Fitting a Minibinder to a Sensory Transduction Regulator

An exposed beta sheet poses a mixed chemical problem: a binder must cover nonpolar side chains while accommodating the charged groups beside them. The site on this target, a sensory transduction regulator from Cytophagales, sets aromatic rings and isoleucines among acidic, basic and amide residues. Nothing here was measured experimentally; all structures and binding effects were computational predictions.

Target sequence: MNLKEFSEKFANKIGGDYNEYDDNHSIFIVPLPDERFQTVIAKLVNHEKYNRKAVQVTSKVCRVTENIDYATLLEASKDFVHTNFIVEDDFLKVDTSIFLEHTDDKLIEEAIKEVAYTADEWEFKITGQDNF

Starting binder sequence: MSALQKKVARKLKRMTKRSPKIKRYVQNSGIFGKAMGEGKTARQVAEALSETQLRLLLKVLNALDN

Structure prediction before any mutation:
Amino acid sequence: MNLKEFSEKFANKIGGDYNEYDDNHSIFIVPLPDERFQTVIAKLVNHEKYNRKAVQVTSKVCRVTENIDYATLLEASKDFVHTNFIVEDDFLKVDTSIFLEHTDDKLIEEAIKEVAYTADEWEFKITGQDNF
Amino acid sequence: MSALQKKVARKLKRMTKRSPKIKRYVQNSGIFGKAMGEGKTARQVAEALSETQLRLLLKVLNALDN
């Protein structure tokens, strides 16, 4: 997959926005219902555990606090198709990583949509805010 | 300036000073790039953006912030 070429095509398709951050990062502004938007980051990474190239699709939910009910998050995640909750760098995120050789446009498009909708929904559920 | 304009200007100034990469990203954006013209201060940028653009820029900056 060429991340830049995919990103330009996908942003146009969804009526959102894309801008290149660097060669390995794309930043999407994904439109949501009720004229809301969610920022989603797609990264080309080396997956450290498997030492393989992957596309990571991720969006912040909120900073980690002691009030987060992880059991509830785990229960909710059973309905996700592509994505998971993770904790990374003091943030709760919705995230997925897909090995580069297994990527295709439709898979990545669906991953970006799920990350965006889920991160927006759960930020509001947890914090009552729309910061991310 | 509005409260939203002040918040965006403050965050934009801090993050672009800290990161040339973030500065280039915002400058090259189709949405924000015109406002980020050469010699513009963060205040001038925030004053040139619509409320929708300000909310979007703030979300992008929050996404990139630590």

In the 66-residue starting binder, helix 2 lay against target Asn19 through Asp22, while helix 5 reached target Ile27, Ile29, Phe37 and the loop from Asp130 to Phe132. Each variant carried mutations in the binder and was compared with the reference, the best design up to that point.

Thr52→Ile with Leu56→Lys made predicted binding much stronger, and this variant became the reference. Both positions lie in helix 5. Thr52 had lacked a steady partner, whereas isoleucine rested against target Phe37. Lys56 retained leucine's contacts with target Ile29 and Phe37 and added a salt bridge to target Asp17. Lysine plausibly suited this boundary because its charge sits at the end of a hydrocarbon chain, although either mutation could have supplied the gain.

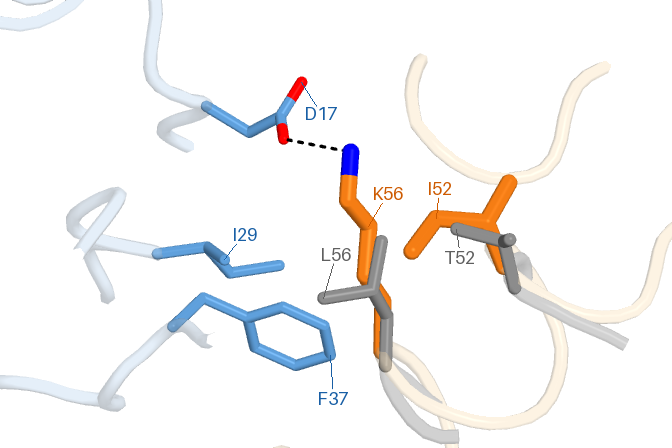
Thr52→Ile and Leu56→Lys near target Asp17, Ile29 and Phe37, with old side chains gray, new ones orange and target residues blue. These views use one predicted model apiece and draw its polar contacts as dashes; the text goes by what most predictions agree on, which may be fewer bonds.

Asn62→Met with Ala63→Gly was strongly disfavored by the calculation. Methionine gave up asparagine's hydrogen bond to the backbone of target Asn131, and glycine may have loosened helix 5. New backbone hydrogen bonds appeared, but binder Arg55 and Lys59 no longer packed against target Phe37.

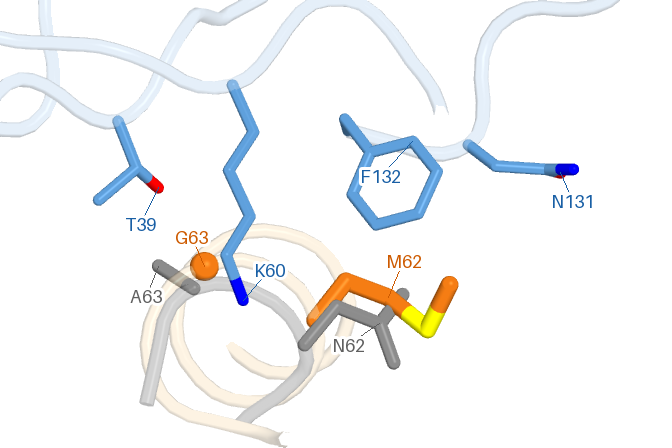
Asn62→Met and Ala63→Gly with target Thr39, Lys60, Asn131 and Phe132.

The loop mutations Gly30→Pro and Gly39→Ala ranked higher and were carried forward. Proline settled against target Asn19, which glycine had only grazed, and binder Tyr25 replaced Ser29 as that residue's hydrogen-bond partner. Position 39 made no steady contact in either form. Replacing flexible glycines may also have steadied the loops.

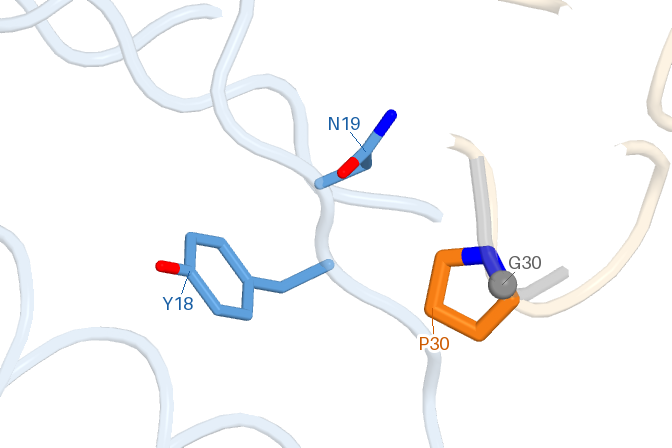
Gly30→Pro beside target Tyr18 and Asn19.

A variant combining Lys21→Trp and Ala63→Tyr was predicted to bind far more weakly. Tryptophan remained against target Tyr21 but forfeited the salt bridge to target Asp22. Tyrosine reached target Thr39, Ile41, Ser59, Lys60 and Phe132, yet binder Ile22, Tyr25 and Asn62 lost contacts, suggesting that the added bulk disturbed the fit elsewhere.

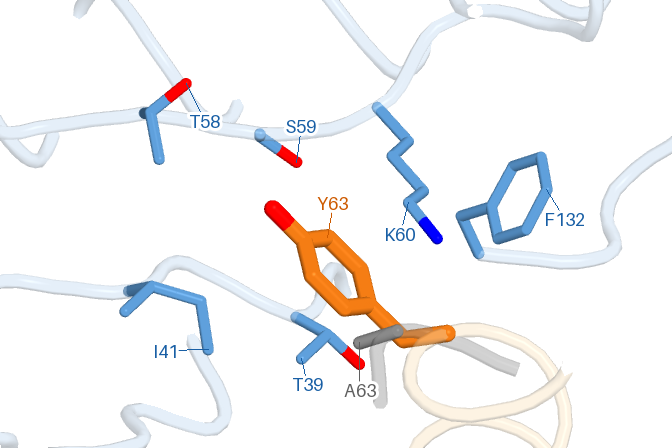
Ala63→Tyr among target Thr39, Ile41, Ser59, Lys60 and Phe132.

Lys59→Trp with Ala63→Val ranked far lower. In the reference, Lys59 formed a salt bridge with target Asp130, hydrogen-bonded to the backbone of target Phe37 and lay along the target's terminal loop. The variant could not be placed reliably on the target, so its contacts were unknown.

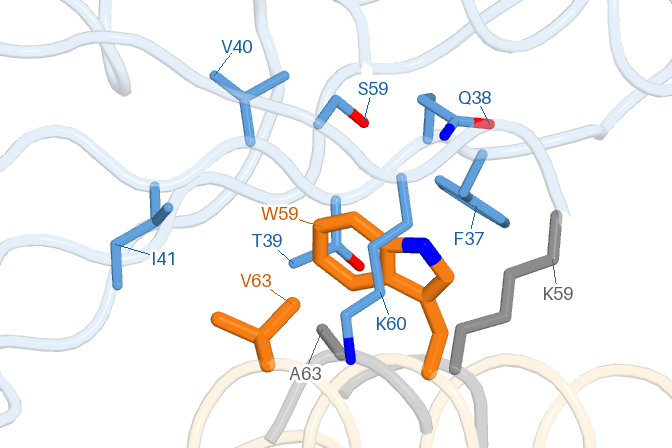
Lys59→Trp and Ala63→Val with target Phe37, Thr39, Ile41 and Lys60.

Ile22→Val with Leu64→Phe gave a much poorer predicted binder. The shorter valine scarcely reached target Tyr21, while phenylalanine met the same target residues as leucine, Tyr21 and Ile27. Side-chain shape may have mattered, but these modest contact changes did not explain so large a drop.

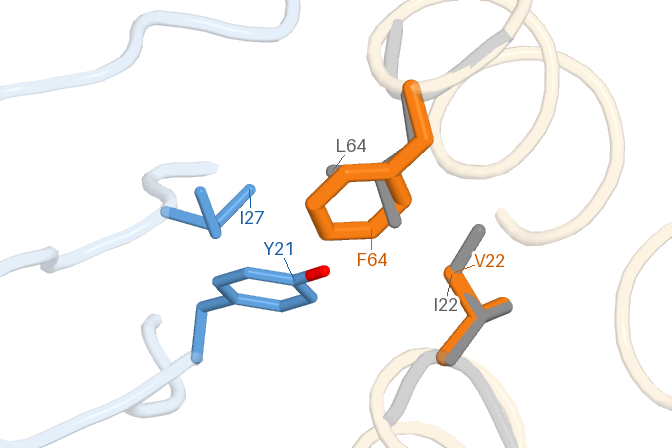
Ile22→Val and Leu64→Phe beside target Tyr21 and Ile27.

The calculation favored Lys17→Glu with Tyr25→Leu, and both entered the reference. Leucine, in helix 2, kept tyrosine's packing against target Asn19, Glu20 and Tyr21 but left target Ile27, which binder Val60 now covered. Binder Ser29 regained its hydrogen bond to target Asn19, while binder Lys21, Ile22 and Pro30 lost some packing. The smaller residue may have let the helices settle differently. Position 17, in helix 1, had no steady target contact, though its charge reversal could have contributed.

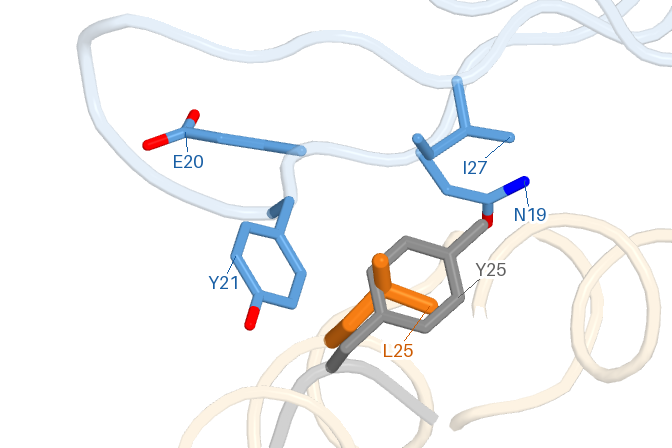
Tyr25→Leu with target Asn19, Glu20, Tyr21 and Ile27.

With Ile31→His and Lys59→Met, predicted binding was much weaker. Histidine added a hydrogen bond from its loop to target Asp17. Methionine preserved packing against target Phe37 and Phe132 but, lacking an ammonium group, made neither the salt bridge to target Asp130 nor the backbone hydrogen bond. Those losses were the likelier cause.

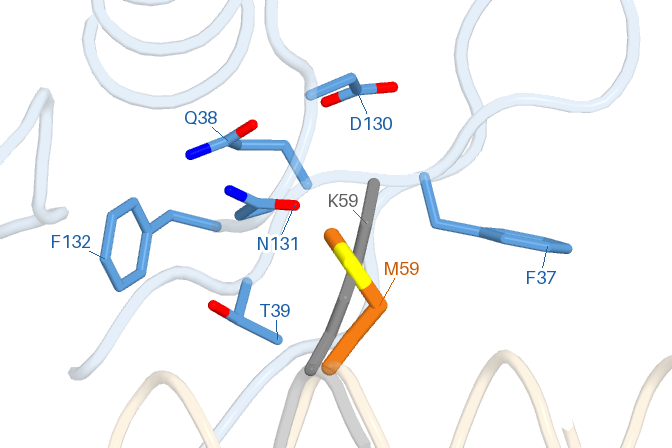
Lys59→Met near target Phe37, Gln38, Asp130 and Phe132.

Lys21→Met with Lys59→Leu ranked far below the reference. Met21 touched target Tyr21 and Asp22, and Leu59 touched target Phe37 and Phe132, but the salt bridges to target Asp22 and Asp130 were gone. Nonpolar contact apparently could not replace charge pairing.

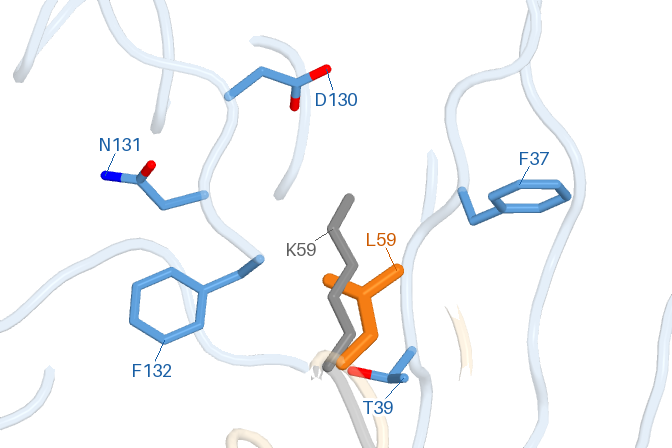
Lys59→Leu near target Phe37, Asp130, Asn131 and Phe132.

Phe32→His with Val60→Trp was heavily disfavored. Position 32 lost its marginal contact with target Asn19. Valine had covered target Ile27 and Ile29; tryptophan left Ile29 and hydrogen-bonded to Asn19, while binder Leu25 withdrew from target Asn19 and Glu20. The large indole may have crowded helix 2.

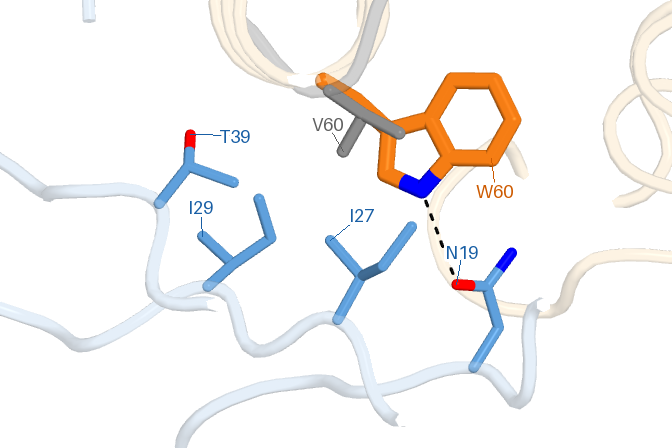
Val60→Trp among target Asn19, Ile27, Ile29 and Thr39.

Leu25→Tyr with Lys56→Ile produced a far poorer predicted binder. Tyrosine reclaimed target Ile27 as binder Val60 lost it. Isoleucine kept the contacts with target Ile29 and Phe37 but could not pair with target Asp17, and binder Ile52 slipped off Phe37.

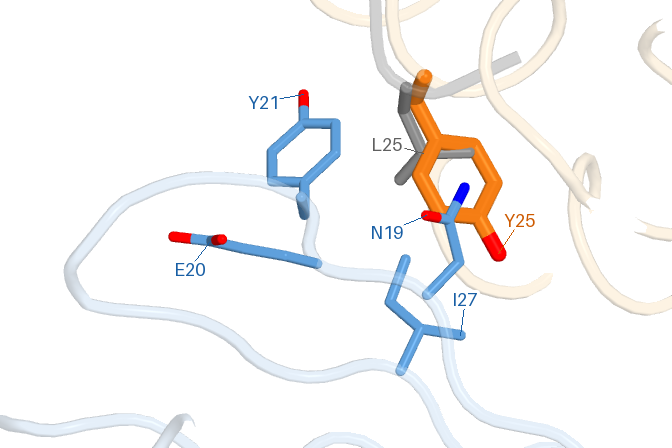
Leu25→Tyr with target Asn19, Glu20, Tyr21 and Ile27.

Leu25→Tyr with Pro30→Ala ranked lower. Alanine, like proline in the reference, only brushed target Asn19, and tyrosine again took target Ile27 from binder Val60. Both variants restoring tyrosine thus fell behind, consistent with a preference for leucine. The steeper fall with Lys56→Ile suggested that the salt bridge to target Asp17 mattered too.

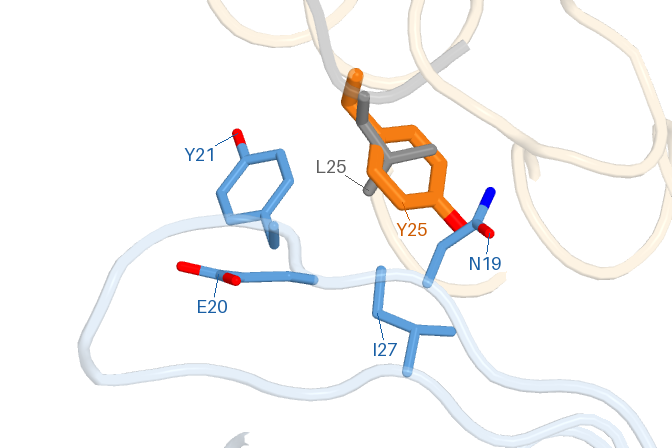
Leu25→Tyr beside target Asn19 through Tyr21, and Ile27.

Predicted binding was weaker after Ile22→Leu and Asp65→Asn. Position 22 still only grazed target Tyr21, and position 65, in the binder's tail, kept its backbone hydrogen bond to target Lys60. The contacts offered no explanation, although removing a negative charge near that lysine might have been costly.

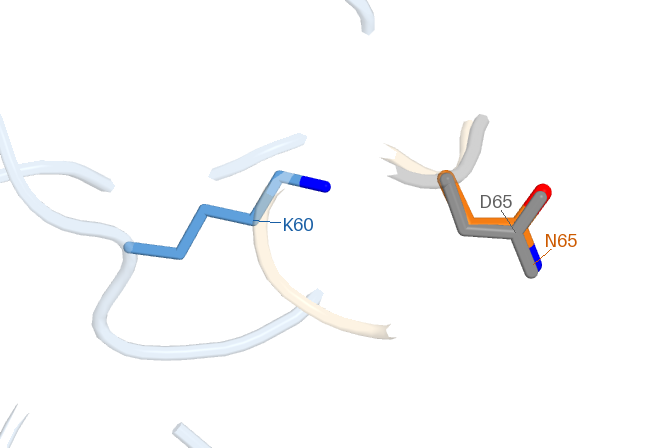
Asp65→Asn beside target Lys60.

Ile31→Val with Asn66→Met left the ranking essentially unchanged, and the reference was retained. Valine still rested against target Asp17. The hydrogen bond from position 66 to target Arg63 used the backbone, which may explain why a different side chain was tolerated.

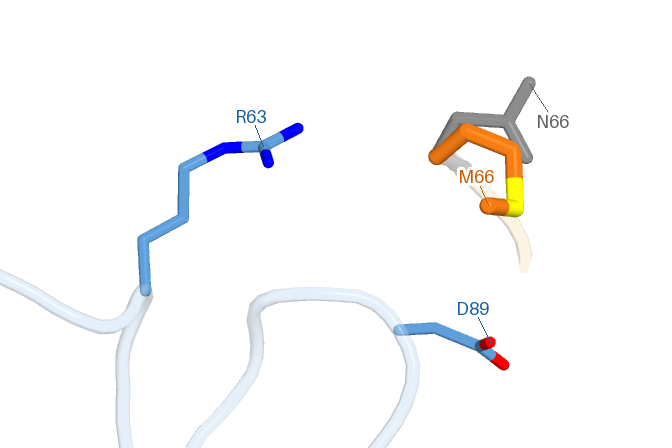
Asn66→Met with target Arg63 and Asp89.

The variant bearing Lys21→His and Lys59→Phe was predicted to bind much more weakly. No dependable bound arrangement emerged. The mutations removed the lysines that had paired with target Asp22 and Asp130, so lost charge pairing was a plausible cause.

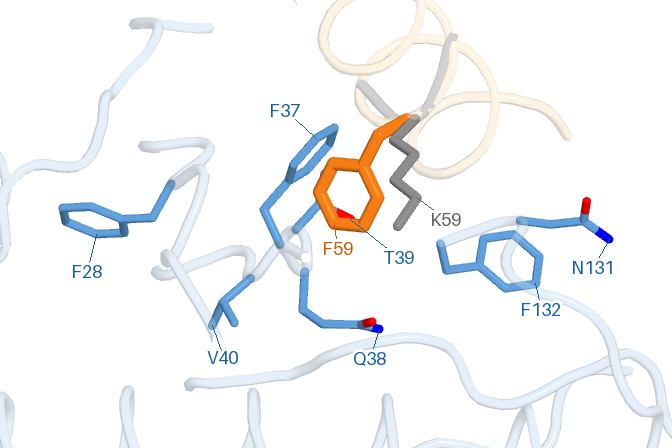
Lys59→Phe, overlaid on the earlier design's pose, with target Phe37, Thr39, Asn131 and Phe132.

The calculation strongly disfavored Asn62→Tyr with Asp65→Leu. Both positions kept their backbone hydrogen bonds to target Lys60. Tyrosine packed against target Lys60, Phe91 and Phe132 but lacked asparagine's bond to target Asn131, and binder Lys59 lost its salt bridge and hydrogen bond. The ring may have disrupted this polar network.

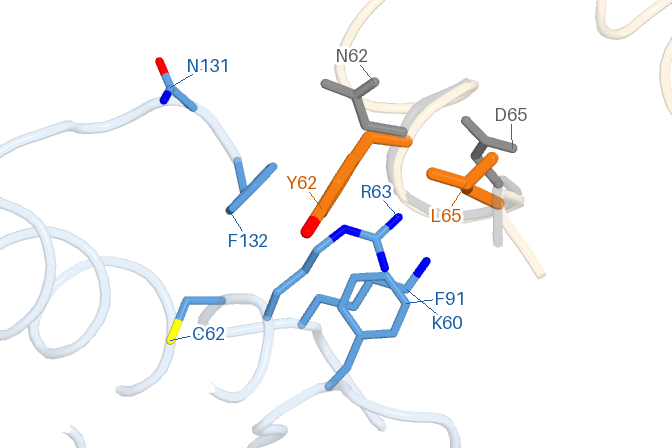
Asn62→Tyr and Asp65→Leu with target Lys60, Phe91, Asn131 and Phe132.

The best design overall carried Lys17→Glu, Tyr25→Leu, Gly30→Pro, Gly39→Ala, Thr52→Ile and Leu56→Lys. It was predicted to bind far more tightly than the starting binder, with a confidently modelled interface.

Final binder sequence: MSALQKKVARKLKRMTERSPKIKRLVQNSPIFGKAMGEAKTARQVAEALSEIQLRKLLKVLNALDN

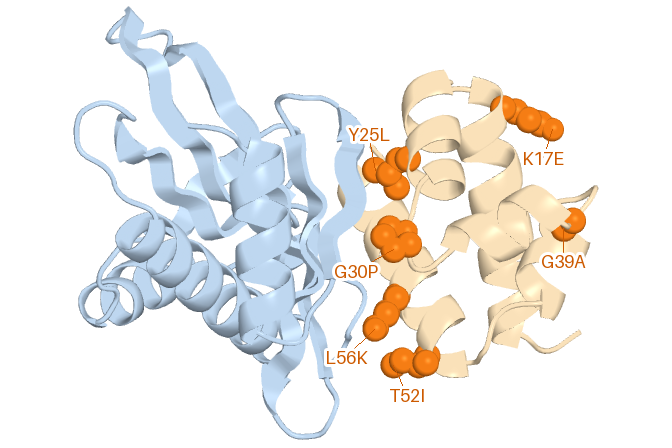
The final complex, with the target pale blue, the binder pale orange and side chains that differ from the start as orange spheres.

Because mutations came in pairs, preferences at single positions remained inferences. The predictions favored binder lysines at 21, 56 and 59, each lying against an aromatic ring while pairing with target Asp22, Asp17 and Asp130, respectively. They favored moderate aliphatic side chains over the sheet: Leu25 and Leu64 around target Tyr21, Val60 on target Ile27 and Ile29, and Ile52 on target Phe37. Binder Ser29 and Asn62 supplied compact hydrogen-bonding groups, and alanine was preferred at 63. The changes to avoid, by these predictions, were neutral replacements for the interface lysines, glycine at 63, and bulky aromatics at 60 and 62 through 64, even where they added contacts.